The target was 6,7-dimethyl-8-ribityllumazine synthase from Planctomycetota, an enzyme of riboflavin biosynthesis. Its site consisted of a stretch of largely hydrophobic strand, flanked by helices and loops bearing both nonpolar and charged side chains.

Target sequence: MPNLIEPATEVAKNARYAVVVAEWNRDDITQPLADGAVATLTGAGVPDDQIDVVWVPGAWEIPVVVQRLADTCRYGAIITLGAVIKGQTAHDHWINHGVTDALMRIATEHSLPVLFGVLMVDSREHAVARAGGAKGNKGAECAEAALRMVAILKSLPTS

Starting design, a 63-residue minibinder: SRSGWVALSVRDDEDGDWDMLMVVLFAADSDDDAEALADAAYDLLVALAEERGDDYEVERSIS

Structure prediction before any mutation:
């Protein structure tokens, strides 16, 4: 019989979480994304003092902050939130590619789940719909994924 | 270690461009552990996308 590894969901609520969120597009998009992520973590039983929220100017600033947080070795997962709307900047494609590559390196170096919840969308309306609008809250869904990844990782055998 | 990602993209209509909504990034010490994380992330993102009724795509990669 193969060994079935069940997620350790109770362990996920005892972990520390960081939410690194961009101020670009804050009022109607990233603030609701952050609110959704925090509400999901607290709703799952994560104490308020185990959730660190860090606001950064834009998506380019996310990796250096994530690196510093990851280096503390205090976090079970790091959630990153933002919104890049097609055509808003001349660098929208380069920003997303560079940020994702940097976050992958950090996740690998620390065996640390990183949730890249930077919406890369066709329009502001698409982002708003998914930041607490008609299509739900992607920040909340990123927090749900973070809880799940922590639970799975904590359930895996250690060497 | 082995690293990977699972990404969720959606399209609101047949003629629209794909929006990328989320990427789960992870690493593990073994191939088996990386596959377990990828499976969990994949299944979760599919379930979330199906709940919303979007025209969606979930992709995964381990390297």

The binder's second strand paired with the target's backbone at Val114, Phe116 and Met120, while its helix lay along the target helix carrying Glu141, Met149 and Ile152. Each round made substitutions in the best design so far. All structures and outcomes described here were predicted by computation, and none was checked by experiment.

## Round 1: position 21

With tryptophan in place of Leu21, predicted binding was far weaker. The leucine, in the binder's second strand, had rested against the target's Leu119, Arg130 and Lys138. The variant could not be placed reliably on the target, which suggested that the bulky indole did not fit among these side chains.

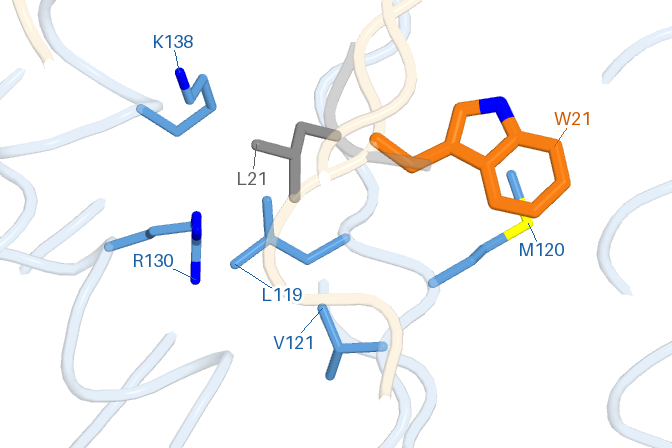
Tryptophan (orange) in place of Leu21 (gray), overlaid on the earlier pose, with target residues including Leu119, Arg130 and Lys138 in blue. Each close-up shows one of several predicted models, with close polar atoms joined by dashes; the text goes by what most predictions agree on, which may be fewer bonds.

## Round 2: positions 19, 21, 44 and 54

Tyrosine in place of both Asp19 and Leu21, glutamine in place of Leu44 and leucine in place of Asp54 came out far behind in the prediction. Asp19 had hydrogen-bonded to the target's His126 and Asp122 backbone, Leu44 had lain against the target helix, and Asp54 had formed salt bridges with the target's Arg130 and Lys135. Lost charge pairing or another ring at position 21 could have been responsible, but no dependable model of the complex emerged.

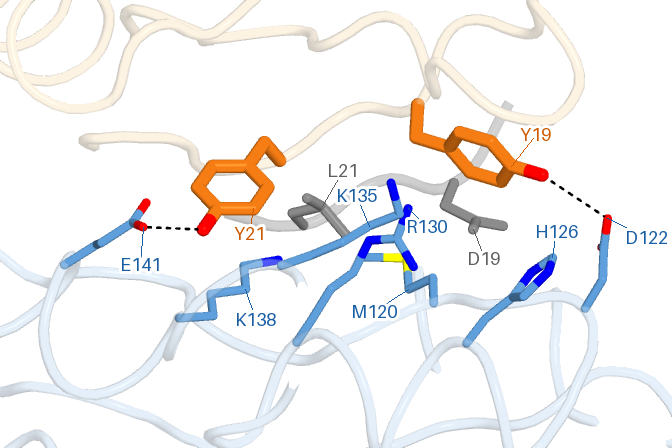
Tyrosines in place of Leu21 and Asp19, with the target's Asp122, His126, Arg130 and Lys138.

## Round 3: positions 4, 12, 21 and 22

Serine in place of Gly4, glutamine in place of Asp12, aspartate in place of Leu21 and leucine in place of Met22 were expected to reduce affinity greatly. The binding mode became uncertain. Glutamine could not preserve the salt bridge from the binder's Asp12 loop to the target's Arg130, and aspartate probably made a poor neighbour for the target's Leu119, though neither effect was isolated.

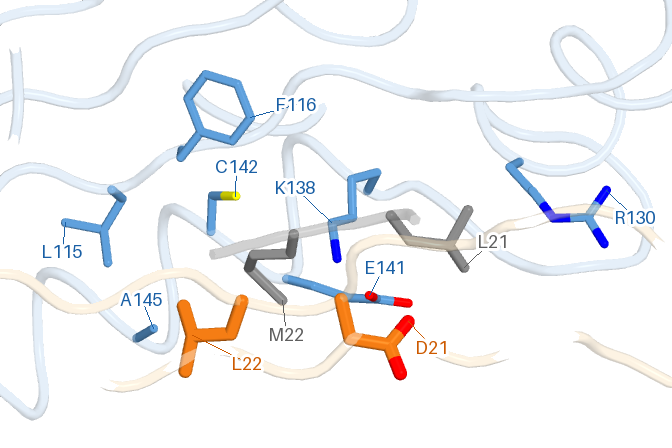
Aspartate in place of Leu21 and leucine in place of Met22, with the target's Arg130, Lys138, Glu141 and Cys142.

## Round 4: positions 12, 22, 41 and 52

Glutamine in place of Asp12, leucine in place of both Met22 and Ala41, and asparagine in place of Arg52 made predicted binding much weaker, leaving no trustworthy pose. The set removed the charges that had paired with the target's Arg130 and Glu141. It also enlarged a helix residue already touching the target's Met149, so crowding was another possible cause.

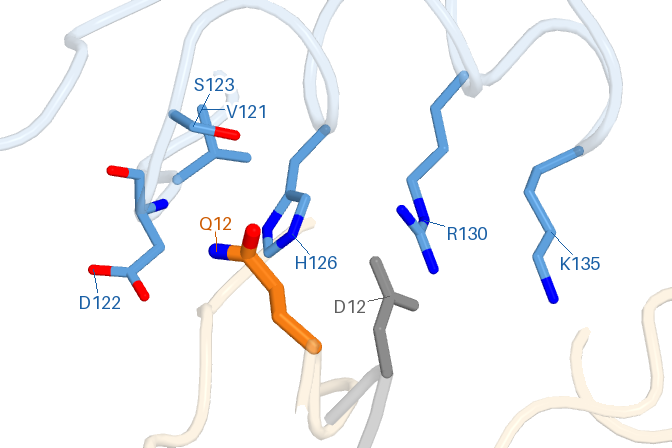
Glutamine in place of Asp12, overlaid on the earlier pose, with the target's His126 and Arg130.

## Round 5: positions 20 and 21

A variant with threonine in place of Met20 and proline in place of Leu21 fell far behind in the prediction. Met20 had contacted the target's Phe116 and shared a backbone hydrogen bond with its Met120. Proline lacks an amide hydrogen and tends to distort strands, so it may have disrupted this pairing, although the modelled complex was too uncertain to show it.

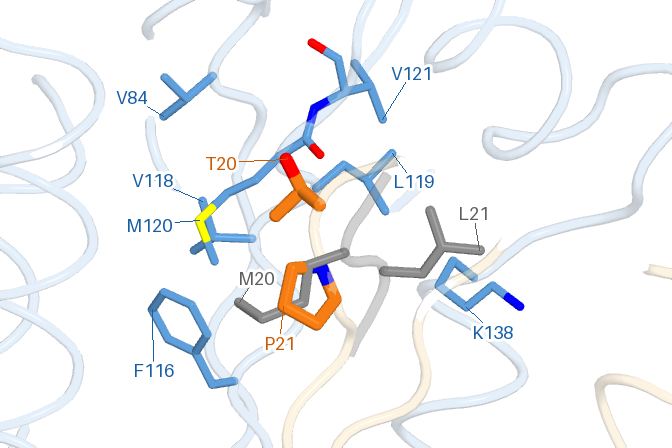
Proline in place of Leu21 and threonine in place of Met20, overlaid on the earlier pose, with the target's Phe116, Leu119 and Met120.

## Round 6: positions 10, 20, 51 and 52

Threonine in place of Val10, leucine in place of Met20, arginine in place of Glu51 and asparagine in place of Arg52 came out ahead in the prediction. In the binder's first strand, Thr10 hydrogen-bonded to the target's Arg130, which valine had only grazed. On the helix, Arg51 formed a salt bridge with the target's Glu144, where glutamate had made no lasting contact. Asn52 replaced the salt bridge to the target's Glu141 with a hydrogen bond, and Leu20 preserved the strand pairing.

The new polar contacts plausibly outweighed the losses, which included Asp12's salt bridge to the target's Arg130. No single substitution could be credited, and all four were carried forward.

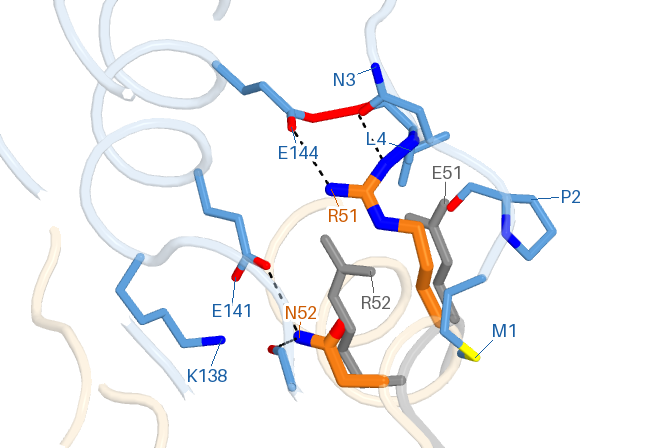
Asparagine in place of Arg52 and arginine in place of Glu51, with the target's Lys135, Glu141 and Glu144.

## Round 7: position 8

Phenylalanine in place of Leu8 was expected to reduce affinity. From the first strand, the ring leaned on the target's Lys138, which leucine had scarcely reached, while the binder's Asp17 lost its salt bridge to the target's Lys86. The local contacts did not explain the setback, and leucine was retained.

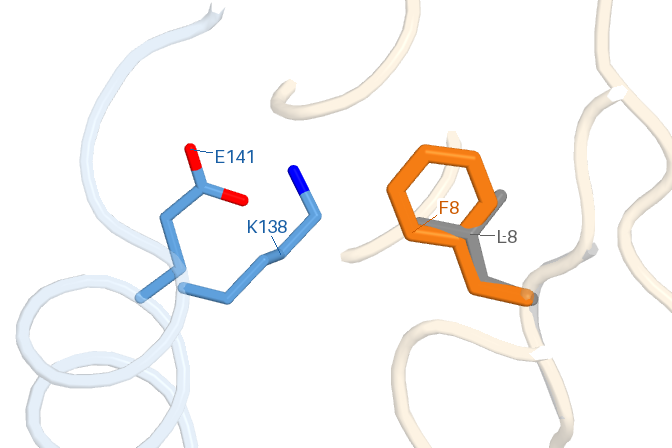
Phenylalanine in place of Leu8, with the target's Lys138 and Glu141.

## Round 8: position 25

With lysine in place of Leu25, predicted binding was far weaker. This second-strand leucine had nestled against the target's Leu103, Met104 and Val114. Lysine kept the strand pairing and hydrogen-bonded to the backbone of the target's Thr100, but gave up the packing against Val114. Bringing a charge into this hydrophobic patch probably cost more than the hydrogen bond returned.

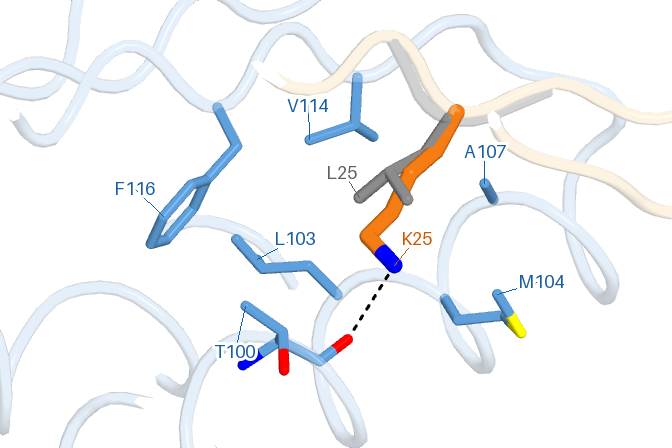
Lysine in place of Leu25, with the target's Thr100, Leu103, Met104 and Val114.

## Round 9: positions 17 and 27

Lysine in place of Asp17 and threonine in place of Ala27 came out behind in the prediction. The charge reversal in the binder's loop exchanged a salt bridge with the target's Lys86 for one with its Asp122. Thr27 reached the target's Ser111 and Ala107 backbone but lost alanine's contact with Thr108. These reasonable-looking trades gave no clear cause for the result, and neither was kept.

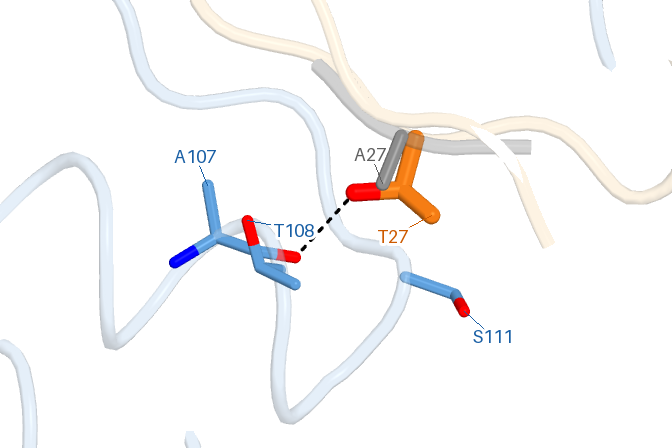
Threonine in place of Ala27, with the target's Ala107, Thr108 and Ser111.

## Round 10: position 25

With methionine in place of Leu25, predicted binding was stronger. Methionine retained the contacts with the target's Leu103, Met104 and Val114 and extended to its Thr100 and Phe116. The longer, flexible side chain appeared to fill the patch more fully without introducing a charge. Although the binder's Leu21 lost contact with the target's Leu119, this became the best design so far.

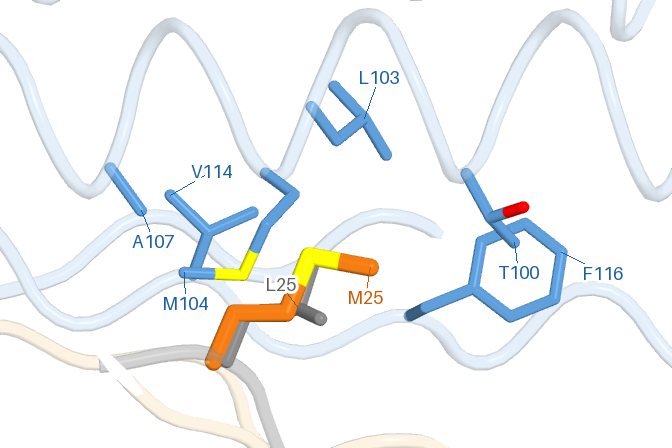
Methionine in place of Leu25, with the target's Thr100, Leu103, Met104, Val114 and Phe116.

## Round 11: positions 20 and 51

Tryptophan in place of Leu20 and tyrosine in place of Arg51 were expected to reduce affinity sharply. In this comparison leucine lay against the target's Phe116, whereas tryptophan met its Gly117, Val118, Leu119, Lys138 and Cys142. Tyrosine forfeited the salt bridge to the target's Glu144 and found no other steady partner. That loss, or the rearranged contacts of the binder's Asp12, Asp19 and Leu21, may have outweighed the indole's broader footprint.

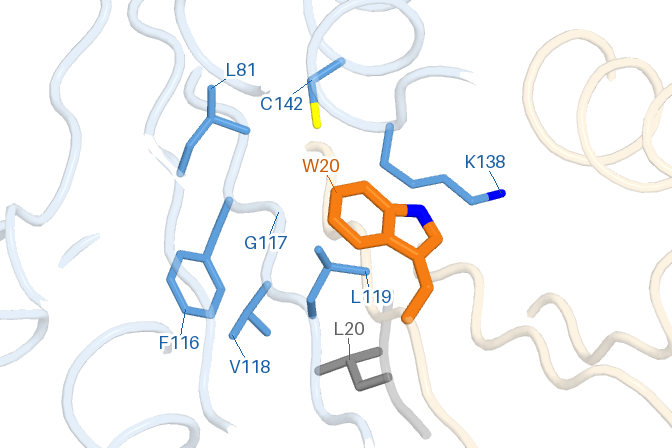
Tryptophan in place of Leu20, with the target's Phe116, Val118, Leu119, Lys138 and Cys142.

## Round 12: positions 3 and 26

Tryptophan in place of Ser3 and valine in place of Phe26 left the design far behind in the prediction, without a credible bound arrangement. Ser3 had sat against the target's Thr108, where a large ring may not have fitted. Phe26 only brushed the target's Ala107 and Leu112 in this comparison, but shrinking it could also have contributed.

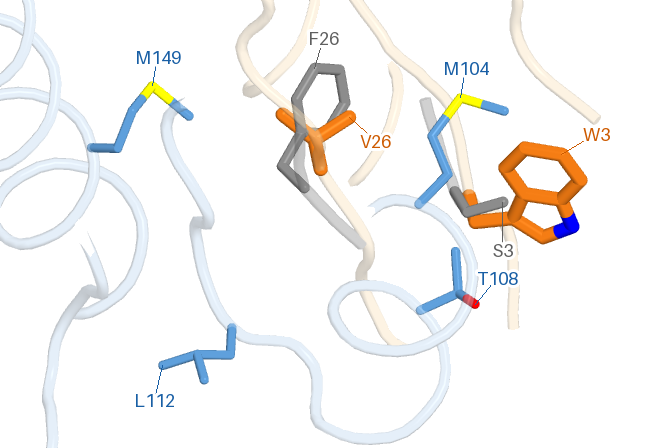
Tryptophan in place of Ser3 and valine in place of Phe26, with the target's Thr108, Leu112 and Met149.

## Round 13: positions 3, 22, 40 and 54

Aspartate in place of Ser3, valine in place of both Met22 and Ala40, and glutamate in place of Asp54 gave much weaker predicted binding. Met22 had stretched from the second strand across the target's Lys138, Glu141 and Cys142, and valine reached only Cys142. The other substitutions added contacts, making the shortened side chain a plausible but unproven cause.

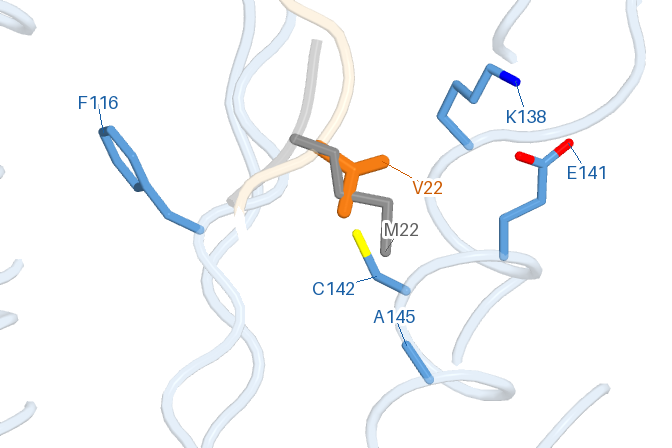
Valine in place of Met22, with the target's Lys138, Glu141 and Cys142.

## Round 14: position 25

Valine in place of Met25 was expected to reduce affinity greatly. The backbone hydrogen bond survived, but valine touched only the target's Met104 and Ala107, giving up the packing against its Thr100, Leu103, Val114 and Phe116. Taken with the other residues tried here, this suggested that the patch required reach as well as nonpolar character.

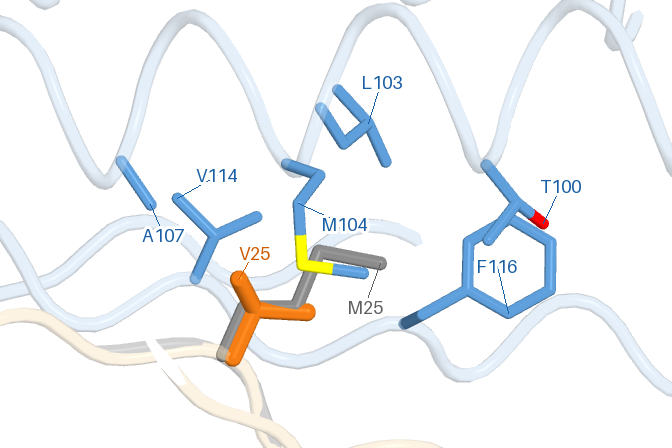
Valine in place of Met25, with the target's Leu103, Met104, Ala107 and Phe116.

## Round 15: positions 9 and 36

Lysine in place of Ser9 and arginine in place of Ala36 were expected to enhance affinity. Arg36 reached from the binder's helix to the target's Leu156, where alanine had made no steady contact, perhaps using the hydrocarbon part of its long side chain. The binder's Leu21 also regained the target's Leu119. Position 9 had no persistent partner on the target before or after, though an indirect contribution remained possible. Both substitutions were carried forward.

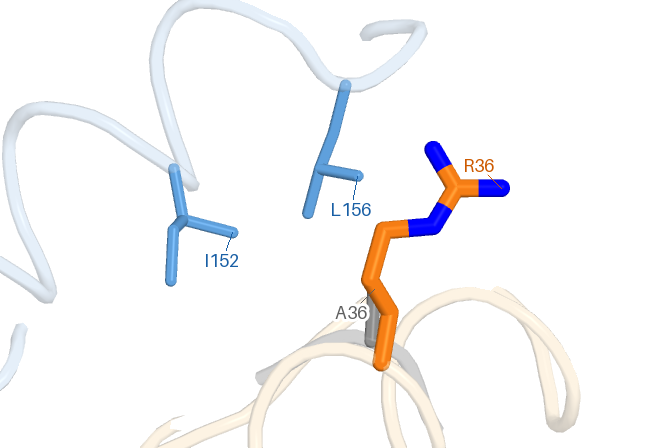
Arginine in place of Ala36, with the target's Ile152 and Leu156.

## Round 16: positions 12, 33, 51 and 52

Histidine in place of Asp12, tryptophan in place of Asp33, alanine in place of Arg51 and tyrosine in place of Asn52 came out far behind in the prediction. Asp12 and Asp33 had contacted the target's His126 and Leu156, respectively, while Arg51 and Asn52 had tied the helix to its Glu144, Glu141 and Lys135. Disturbing these polar links probably mattered, but the variant had no reliable pose to inspect.

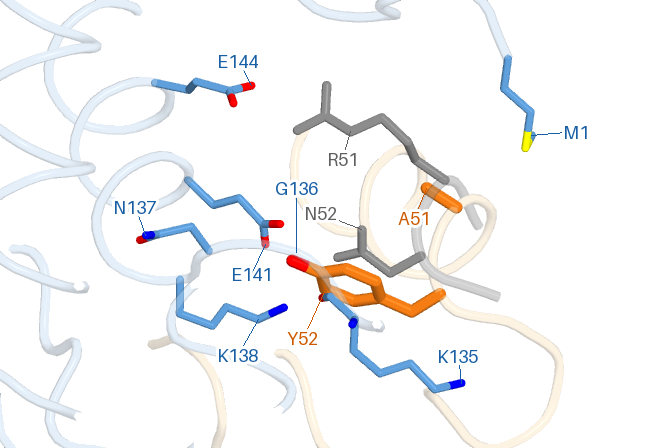
Tyrosine in place of Asn52 and alanine in place of Arg51, overlaid on the earlier pose, with the target's Lys135, Glu141 and Glu144.

## Round 17: positions 21 and 22

With arginine in place of Leu21 and leucine in place of Met22, predicted binding was weaker. Arg21 hydrogen-bonded to the target's Met120 backbone, but lost contact with its Leu119 and Lys138 and brought a positive charge close to its Arg130. Leu22 retained methionine's partners and added the target's Lys138, so repulsion and lost packing at position 21 seemed the likelier explanation. Neither substitution was kept.

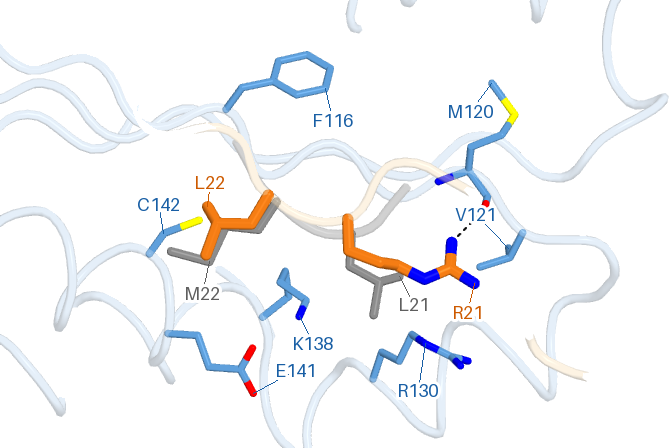
Arginine in place of Leu21 and leucine in place of Met22, with the target's Met120, Arg130, Lys138 and Glu141.

## The resulting design and the target's preferences

The best design overall combined Thr10, Leu20, Arg51 and Asn52 from round 6, Met25 from round 10, and Lys9 and Arg36 from round 15. Its interface was modelled with confidence, and it came out far ahead of the starting design in the prediction.

Final sequence: SRSGWVALKTRDDEDGDWDLLMVVMFAADSDDDAERLADAAYDLLVALAERNGDDYEVERSIS

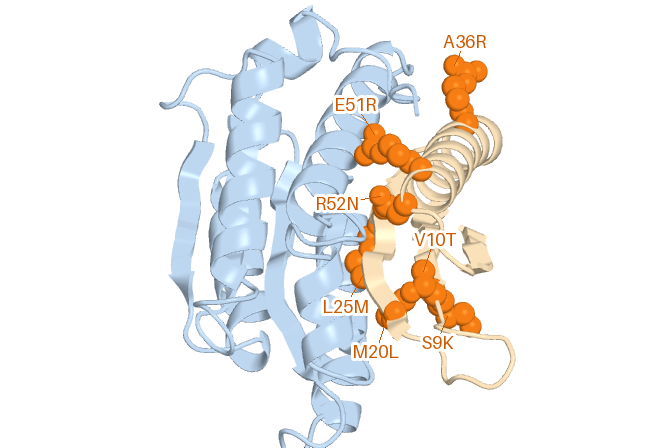
The whole final complex, with the target in pale blue, the binder in pale orange and the side chains that differ from the start as orange spheres.

The predictions favored a binder whose second strand paired with the target's backbone through positions 20, 23 and 25 and carried well-fitted nonpolar side chains. The clearest preference was at position 25, where long, uncharged methionine suited the patch around the target's Leu103, Met104 and Val114. Leucine at 21 was never bettered, while support for leucine at 20 and methionine at 22 came only from combined substitutions.

Around this strand, the favored binder set Arg36 and Leu37 against the hydrophobic surface running from the target's Met149 to Leu156. It also matched the polar rim, offering Arg51 to the target's Glu144, Asn52 to its Glu141, Asp54 to its Arg130 and Lys135, and Asp12 and Asp19 to its His126. The predictions disfavored lysine or short valine at 25, tryptophan at 21 and phenylalanine at 8. Less conclusively, they argued against proline or a charge at 21 and against removing the rim's polar partners. Added contacts alone did not ensure stronger predicted binding.